A binder at this site had to cover exposed proline and phenylalanine side chains while accommodating the charged residues and loop backbone around them. The target was a bacterial DUF985 domain-containing protein, and the binder a 64-residue helical miniprotein. All structures and binding outcomes here were computed, with no experiment behind them.

Target sequence: MTAQEYIQLLRLQPHPEGGYFAETYRSAEVIPHAALPERFSGERVFGTAIYFLLESKDVSALHRIQADEIWHFYAGGPLNVFVINPDASLRTIRLGNNLEKGEVFQAVVPAGCWFGSKPADGTEFSLVGCTVAPGFDFADLEMADRETLLAEFPQHRAVIDILTT

Starting binder: NEADETLERWLDQFERMLKELERLKNKTNDPKDRKKYEKQLKQARKMMARIEKMMAKSKAKKQQ

In silico complex, binder last:
């Protein structure tokens, strides 16, 4: 099945950050602001889930959010998820279904880590899911500034150059 | 429909984000923090413009 067939069948929309996406779940219940950690700017739903599709030319640019994000592999070729940990180390997670080659079905990106993704070399597309709890809100989103990250993490220049503008 | 509801929700989320970033920018006395908030505001306004364009495209298709 091609990327375009998945986009049509799953009714995916262009994502403002790149790739294609559809929200498949948003909880009907809300966590009041007073019950959330102080880093949140307002109330949040309990959780959200999306389909997310990246084609060979697409990237998910480096960004961070205020909640943990779980990535789930569904179809296509492997997706590299890059995470800059709090200790400045770079973690590369290869999301995919070839377990013998060390690919994983699921990966957790902890709240506050810079992360981005790109299909592995030779991959036409990757179809994944992303779940976020407390639920995703663009108010939590911070896109990386290339020069700022290069100043803080010069050792990761190659990844930063690929995943920023 | 569901696509229109998603786009409207995204726009509302970005409007709340812009308000909070403006507040933080006006509150801070640190020039480095002010510059950071200004960059984030620029990014957020670009994303809002993309969402508005997507909404306009969706409405144009319904009128056909």
């Amino acid at each position: 099945m091609t990327a375009q067939e998945y986009i049509q069948l799953l009714r995916l929309q262009p994502h403002p950050e790149g790739g294609y996406f559809a929200e498949t779940y948003r909880s009907a219940e809300v966590i009041p602001h007073a019950a959330l950690p102080e880093r949140f700017s307002g109330e949040r739903v309990f959780g959200t889930a999306i389909y997310f599709l990246l084609e060979s030319k697409d990237v998910s640019a480096l960004h961070r959010i205020q909640a943990d994000e779980i990535w789930h592999f569904y179809a296509g070729g492997p997706l590299n998820v890059f995470v800059i940990n709090p200790d400045a180390s770079l973690r590369t997670i290869r999301l995919g279904n070839n377990l013998e080659k060390g690919e994983v079905f699921q990966a957790v990106v902890p709240a506050g880590c810079w992360f981005g993704s790109k299909p592995a070399d030779g991959t036409e597309f990757s179809l994944v899911g992303c779940t976020v709890a407390p639920g995703f809100d663009f108010a939590d989103l911070e896109m990386a500034d290339r020069e700022t990250l290069l100043a803080e993490f010069p050792q990761h220049r190659a990844v930063i150059d690929i995943l920023t503008t | 429909n569901e696509a229109d509801e998603t786009l409207e929700r995204w726009l509302d989320q970005f409007e709340r984000m812009l308000k909070e970033l403006e507040r933080l920018k006006n509150k801070t006395n640190d020039p480095k923090d002010r510059k950071k908030y200004e960059k984030q505001l620029k990014q957020a306004r670009k994303m809002m413009a993309r969402i508005e364009k997507m909404m306009a495209k969706s409405k144009a298709k319904k009128q056909q």

Each mutant was built on the incumbent, the best binder up to that point, and compared with it.

## Ala3Gln/Leu7Tyr/Met47Leu

The sequence containing Ala3Gln/Leu7Tyr/Met47Leu was predicted to bind more tightly and became the incumbent. In binder helix 1, Gln3 added hydrogen bonds to target Arg11 and Gln13. Tyr7, replacing a leucine with no steady contact, lay against target Gln13 and Phe21 and hydrogen-bonded to the Pro14 backbone. In helix 2, Leu47 only grazed target Glu17, Leu141 and Met143, where methionine had packed. The new polar contacts may explain the gain, but no substitution was tested alone.

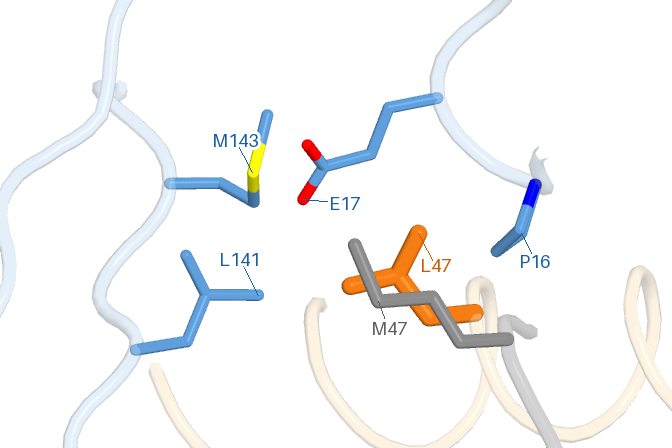
Met47Leu near target Pro16, Glu17, Leu141 and Met143, with the old side chain gray, the new one orange and target residues blue. In every panel, a dashed line is a polar contact in that particular model; some don't hold up in repeat predictions, and the text doesn't count them.

## Lys39His

The Lys39His variant was expected to associate about as readily as the incumbent, which stayed. In helix 2, histidine gave up lysine's salt bridge to target Asp145 and hydrogen bond to Thr148, but still touched Asp145 and bonded to the Met143 backbone. The exchange was apparently even.

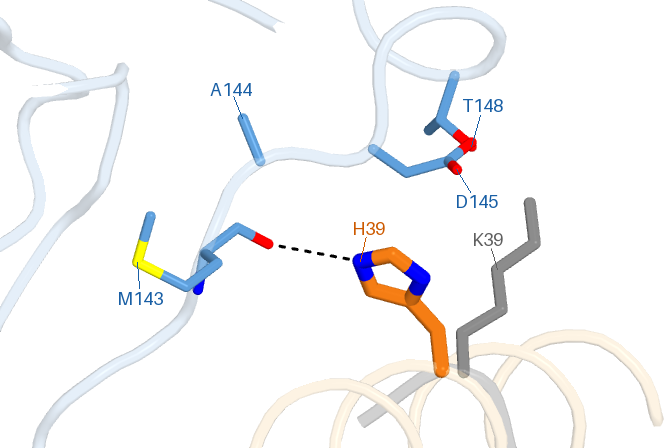
Lys39His near target Met143, Asp145 and Thr148.

## Gln13His

With Gln13His in the binder, predicted binding worsened, and the mutant was dropped. This helix 1 glutamine had rested on target Asp137 and hydrogen-bonded to the Phe138 backbone. Histidine lost that bond, and binder Arg16 lost its salt bridge to Asp137. The ring probably could not place a polar atom where the flexible amide had.

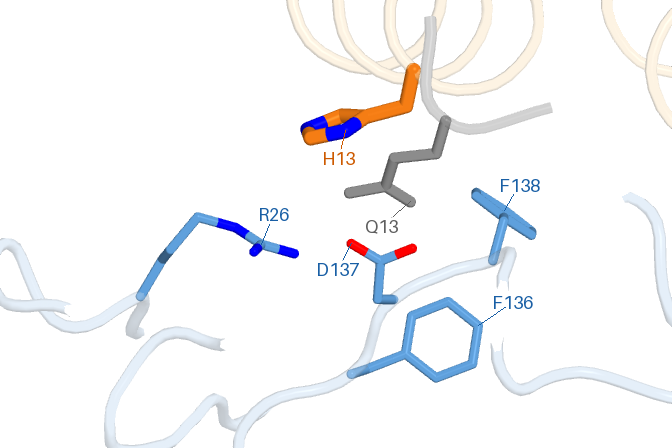
Gln13His near target Arg26, Asp137 and Phe138.

## Tyr7Gln/Phe14Trp/Met54Leu

After Tyr7Gln/Phe14Trp/Met54Leu, the complex was predicted to form far less readily, and the incumbent stood. No reliable binding arrangement emerged, so new contacts could not be read. Previously, Tyr7 had covered target Gln13 and Phe21, Phe14 had met Phe138, and Met54 had lain along Pro14, His15 and Pro16.

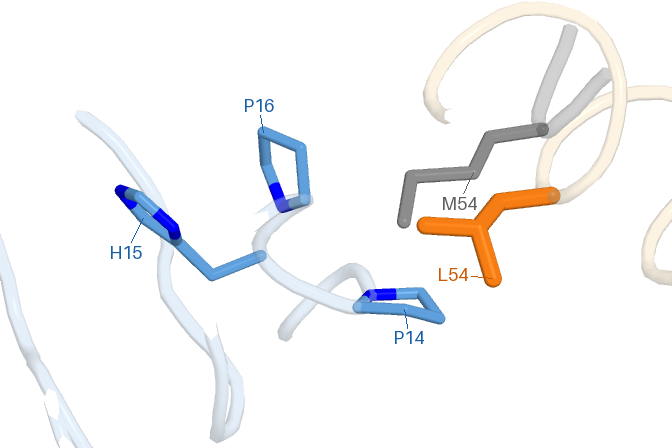
Met54Leu near target Pro14, His15 and Pro16.

## Met54Leu

For Met54Leu alone, the modelled interface bound better, and the substitution was kept. In helix 2, leucine held target Pro14 and Pro16 but left His15, while binder Arg50 lost a hydrogen bond to the Pro16 backbone. Those contacts do not explain the gain, though leucine's lower flexibility may suit the proline rings. The preceding loss therefore probably involved Tyr7Gln, Phe14Trp or both.

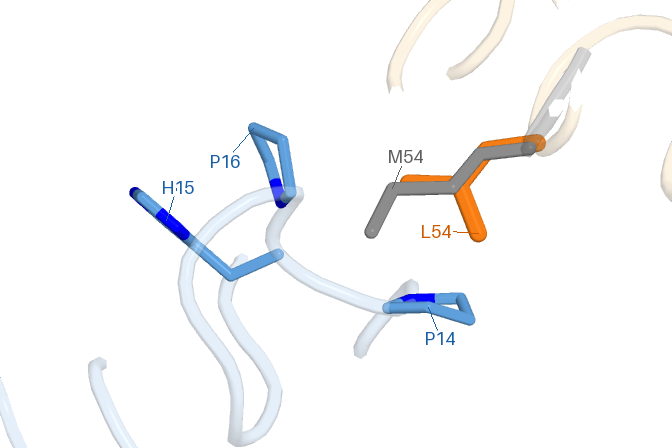
Met54Leu beside target Pro14, His15 and Pro16.

## Trp10Met

The sequence containing Trp10Met was predicted to bind more tightly and took over as incumbent. This helix 1 methionine met the same target residues as tryptophan, Pro16, Phe21 and Phe138, although binder Tyr7 came off Phe21. A slimmer, flexible side chain may fit more easily among these rings.

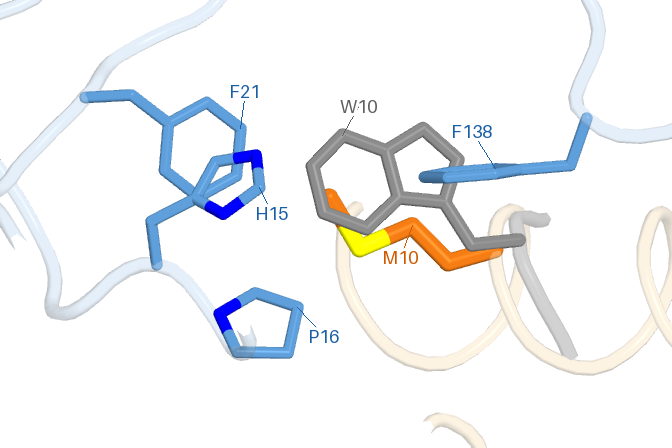
Trp10Met among target Pro16, Phe21 and Phe138.

## Arg9Lys/Met17Phe/Lys39Arg

The Arg9Lys/Met17Phe/Lys39Arg variant was expected to associate less readily and was set aside. In helix 1, Phe17 added target Phe138 to its contact with Ala139, but Lys9 lost arginine's salt bridge to Glu23. Arg39 merely brushed target Asp145, and binder Gln13 lost its bond to the Phe138 backbone. These polar losses may have outweighed the added packing and new salt bridges elsewhere.

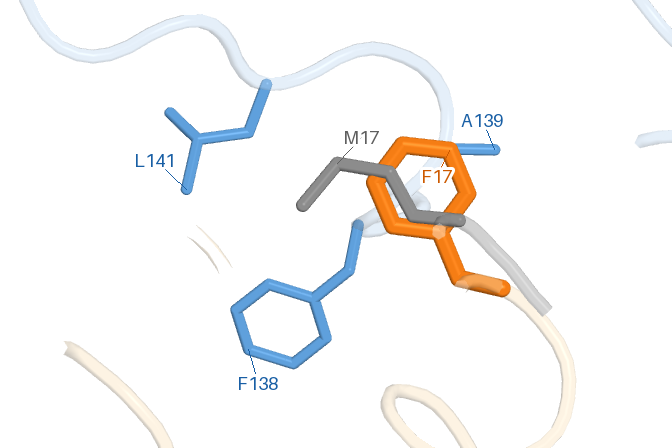
Met17Phe near target Phe138, Ala139 and Leu141.

## Met10Pro/Arg50Lys/Ser58Thr

With Met10Pro/Arg50Lys/Ser58Thr, predicted binding worsened sharply, and nothing was retained. The model gave no trustworthy placement of the binder. Proline was the likeliest cause, since it disrupts helical hydrogen bonding and replaced the methionine spanning target Pro16, Phe21 and Phe138. Ser58, in helix 2, had made no steady contact.

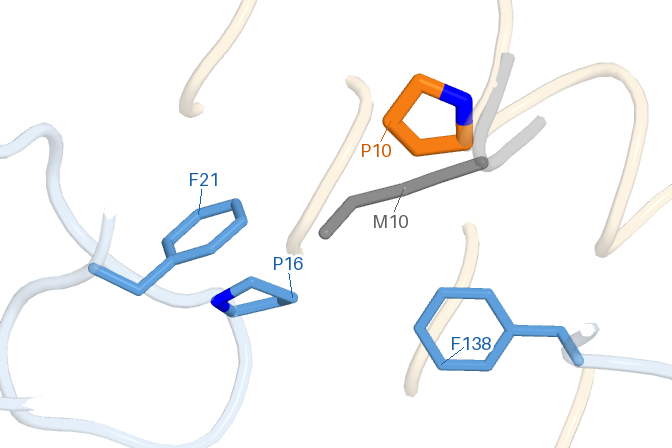
Met10Pro, laid onto the earlier design's pose, near target Pro16, Phe21 and Phe138.

## Arg50Lys

With Arg50Lys alone, the complex was predicted to form about as readily, so arginine stayed. Lysine still lay on target Pro16, trading a backbone hydrogen bond there, present again in the incumbent, for a salt bridge to Glu17. Either long cation seemed to suit this helix 2 position.

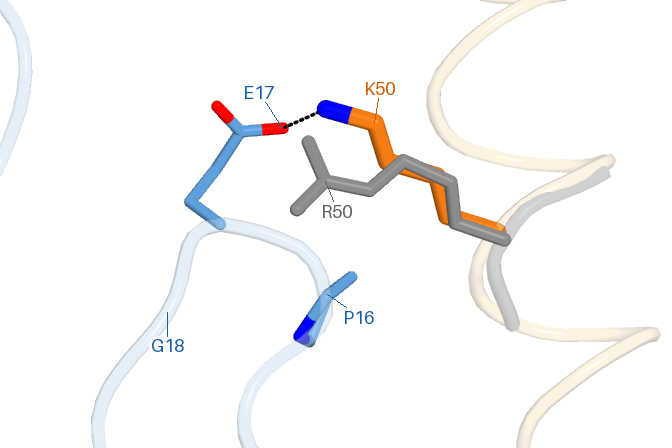
Arg50Lys near target Pro16, Glu17 and Gly18.

## Lys39Ile/Gln43Tyr/Ile51Tyr

For Lys39Ile/Gln43Tyr/Ile51Tyr, all in helix 2, the modelled interface bound far worse, and the mutant was discarded. Ile39 could not keep lysine's polar bonds to target Asp145 and Thr148. Tyr43 extended from target Met143 to Ala144 and Asp145, and Tyr51 from Pro16 to Phe138, while binder Met10 lost Pro16. The larger rings may have displaced existing packing, though no single substitution could be blamed.

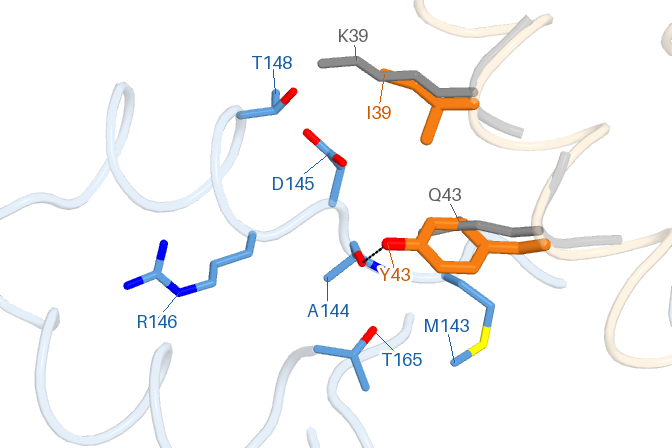
Gln43Tyr/Lys39Ile near target Met143, Ala144, Asp145 and Thr148.

## Glu20Arg/Glu22Gln

The sequence containing Glu20Arg/Glu22Gln was predicted to bind with essentially unchanged tightness and was not adopted. Neither helix 1 glutamate had engaged the target steadily. Arg20 reached target Ser41 and Gln22 found no partner, suggesting that charge mattered little at this edge.

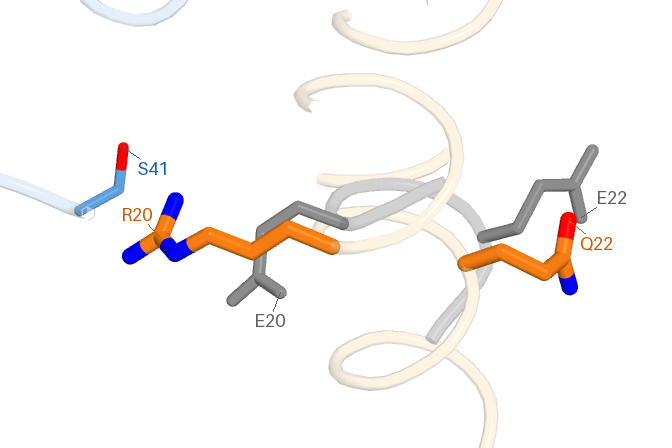
Glu20Arg/Glu22Gln with target Ser41.

## Phe14Ile/Ile51Thr

The Phe14Ile/Ile51Thr variant was expected to associate more readily and became the incumbent. Ile14 kept phenylalanine's contact with target Phe138, while Thr51 only skimmed Pro16, where isoleucine had packed. Binder Met17 and Leu47 now also reached Phe138, and Arg50 paired with target Glu17. The smaller side chains may together have let the helices close around Phe138.

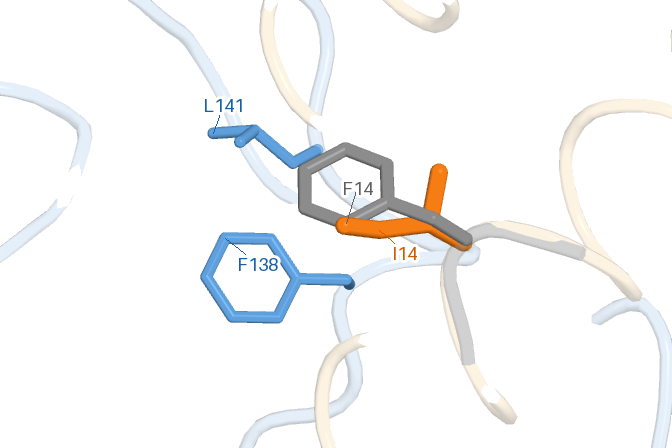
Phe14Ile near target Phe138 and Leu141.

## Arg50Lys revisited

With Arg50Lys in this background, predicted binding held steady, and arginine again stayed. Both side chains lay on target Pro16 and formed a salt bridge with Glu17, so arginine's guanidinium offered no evident advantage.

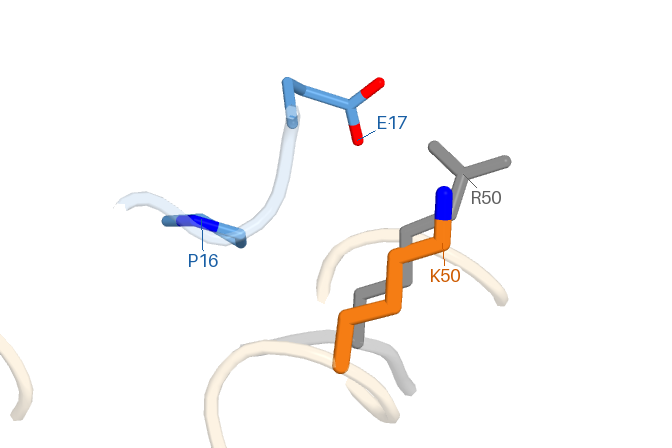
Arg50Lys beside target Pro16 and Glu17.

## Gln13Leu

After Gln13Leu in the binder, the complex was predicted to form far less readily, and glutamine was retained. Leucine still touched target Phe138 but could not hydrogen-bond to its backbone, and it left Asp137. Binder Arg9 also lost its salt bridge to target Glu23. As with histidine, the missing backbone bond was a plausible cause.

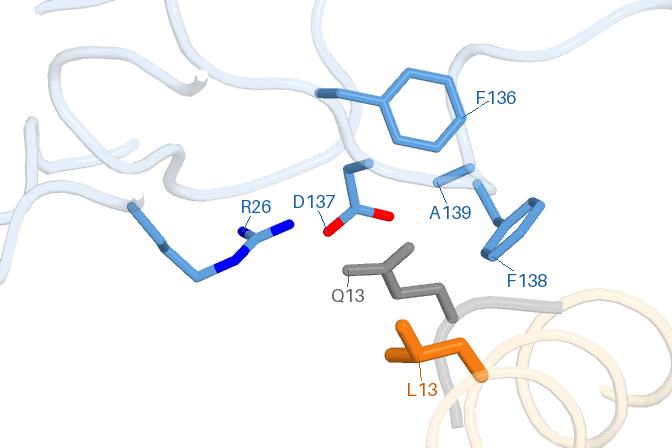
Gln13Leu near target Arg26, Asp137 and Phe138.

## Gln13Glu

For the binder's Gln13Glu variant, the modelled interface bound much as before, leaving the incumbent in place. Glutamate preserved the hydrogen bond to the target Phe138 backbone and added a salt bridge to Arg26, perhaps offset by repulsion from Asp137. Glutamine and glutamate share a reach and a hydrogen-bond-accepting oxygen, which may be what this position needs.

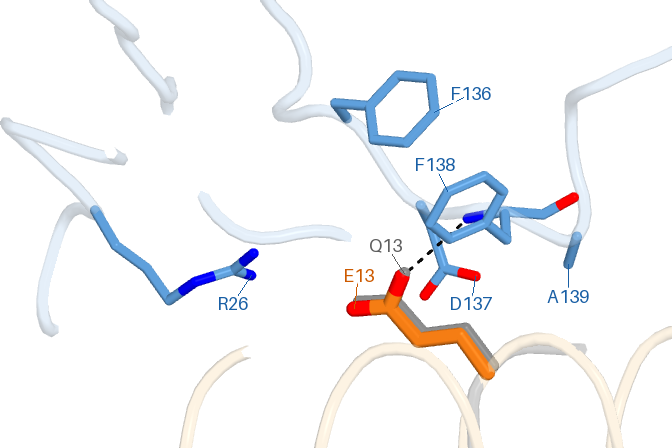
Gln13Glu near target Arg26, Asp137 and Phe138.

## Glu20Leu

The sequence containing Glu20Leu was predicted to bind about as tightly and was not kept. Leucine, like glutamate, made only glancing contact with target Ser41, so it probably had little surface to bury.

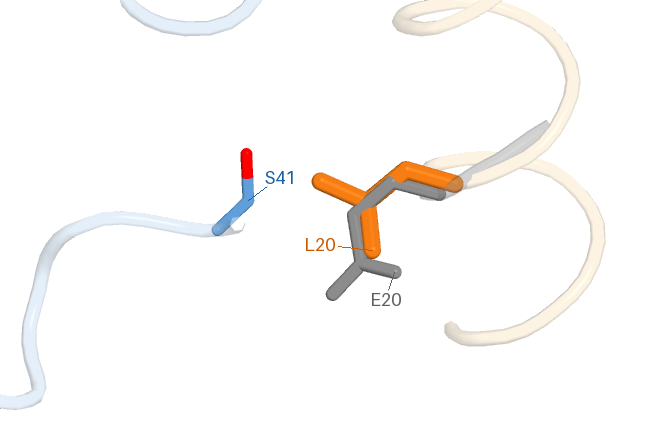
Glu20Leu near target Ser41.

## Gln13Glu/Lys42Asp/Arg50Lys

The Gln13Glu/Lys42Asp/Arg50Lys variant was expected to associate about as readily as the incumbent, which remained. Binder Glu13 again bonded to the target Phe138 backbone, this time without the Arg26 salt bridge. Lys50 kept target Pro16 and Glu17, and position 42 in helix 2 had no steady partner with either charge.

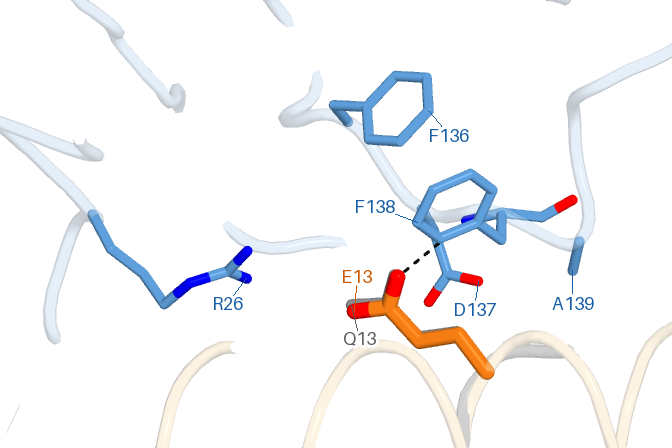
Gln13Glu beside target Arg26, Asp137 and Phe138.

## Lys35Arg

With Lys35Arg, predicted binding was steady, and lysine stayed. This helix 2 position made no lasting target contact with either side chain, and the charge was conserved.

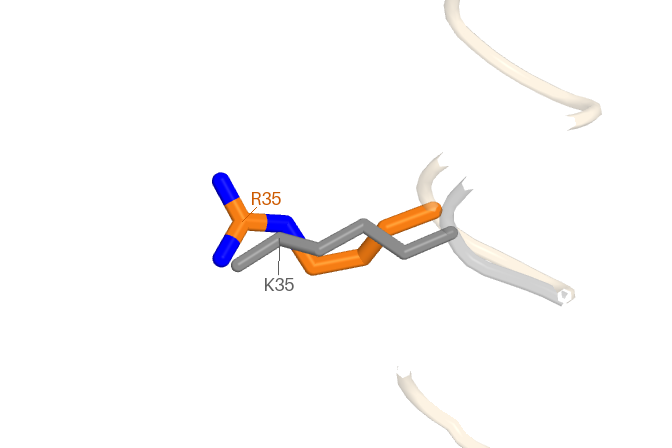
Lys35Arg, with no target residue close enough to be drawn.

## What the predictions favored

The best design carried Ala3Gln/Leu7Tyr/Trp10Met/Phe14Ile/Met47Leu/Ile51Thr/Met54Leu. It had a confidently modelled interface and was predicted to bind far better than the start.

Final binder: NEQDETYERMLDQIERMLKELERLKNKTNDPKDRKKYEKQLKQARKLMARTEKLMAKSKAKKQQ

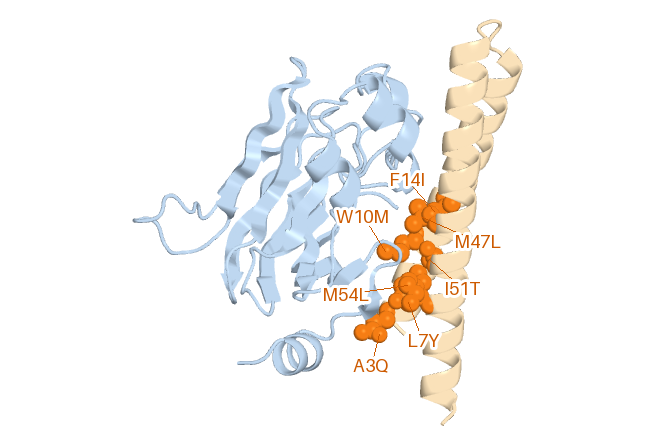
The whole final complex, with the target pale blue, the binder pale orange and side chains that differ from the start as orange spheres.

The predictions favored medium-sized aliphatic side chains against the target's rings. Binder Met10 spanned target Pro16, Phe21 and Phe138; Ile14, Met17 and Leu47 gathered around Phe138; and Leu54 covered Pro14 and Pro16. Gln3 and Tyr7, introduced together, supplied hydrogen bonds along the target's Arg11 to Pro14 stretch.

The clearest polar preference was for glutamine or glutamate at binder position 13, bonding to the target Phe138 backbone. Around it, binder Arg9 paired with target Glu23, Arg16 with Asp137, Lys39 with Asp145 and Arg50 with Glu17. Histidine served about as well at 39, as did lysine at 50, and the substitutions tried at 20, 22, 35 and 42 made little difference.

The predictions argued against histidine or leucine at binder position 13. They also disfavored proline at 10 and added aromatic bulk at 14, 17, 43 or 51, although those substitutions were seen only in combination with others.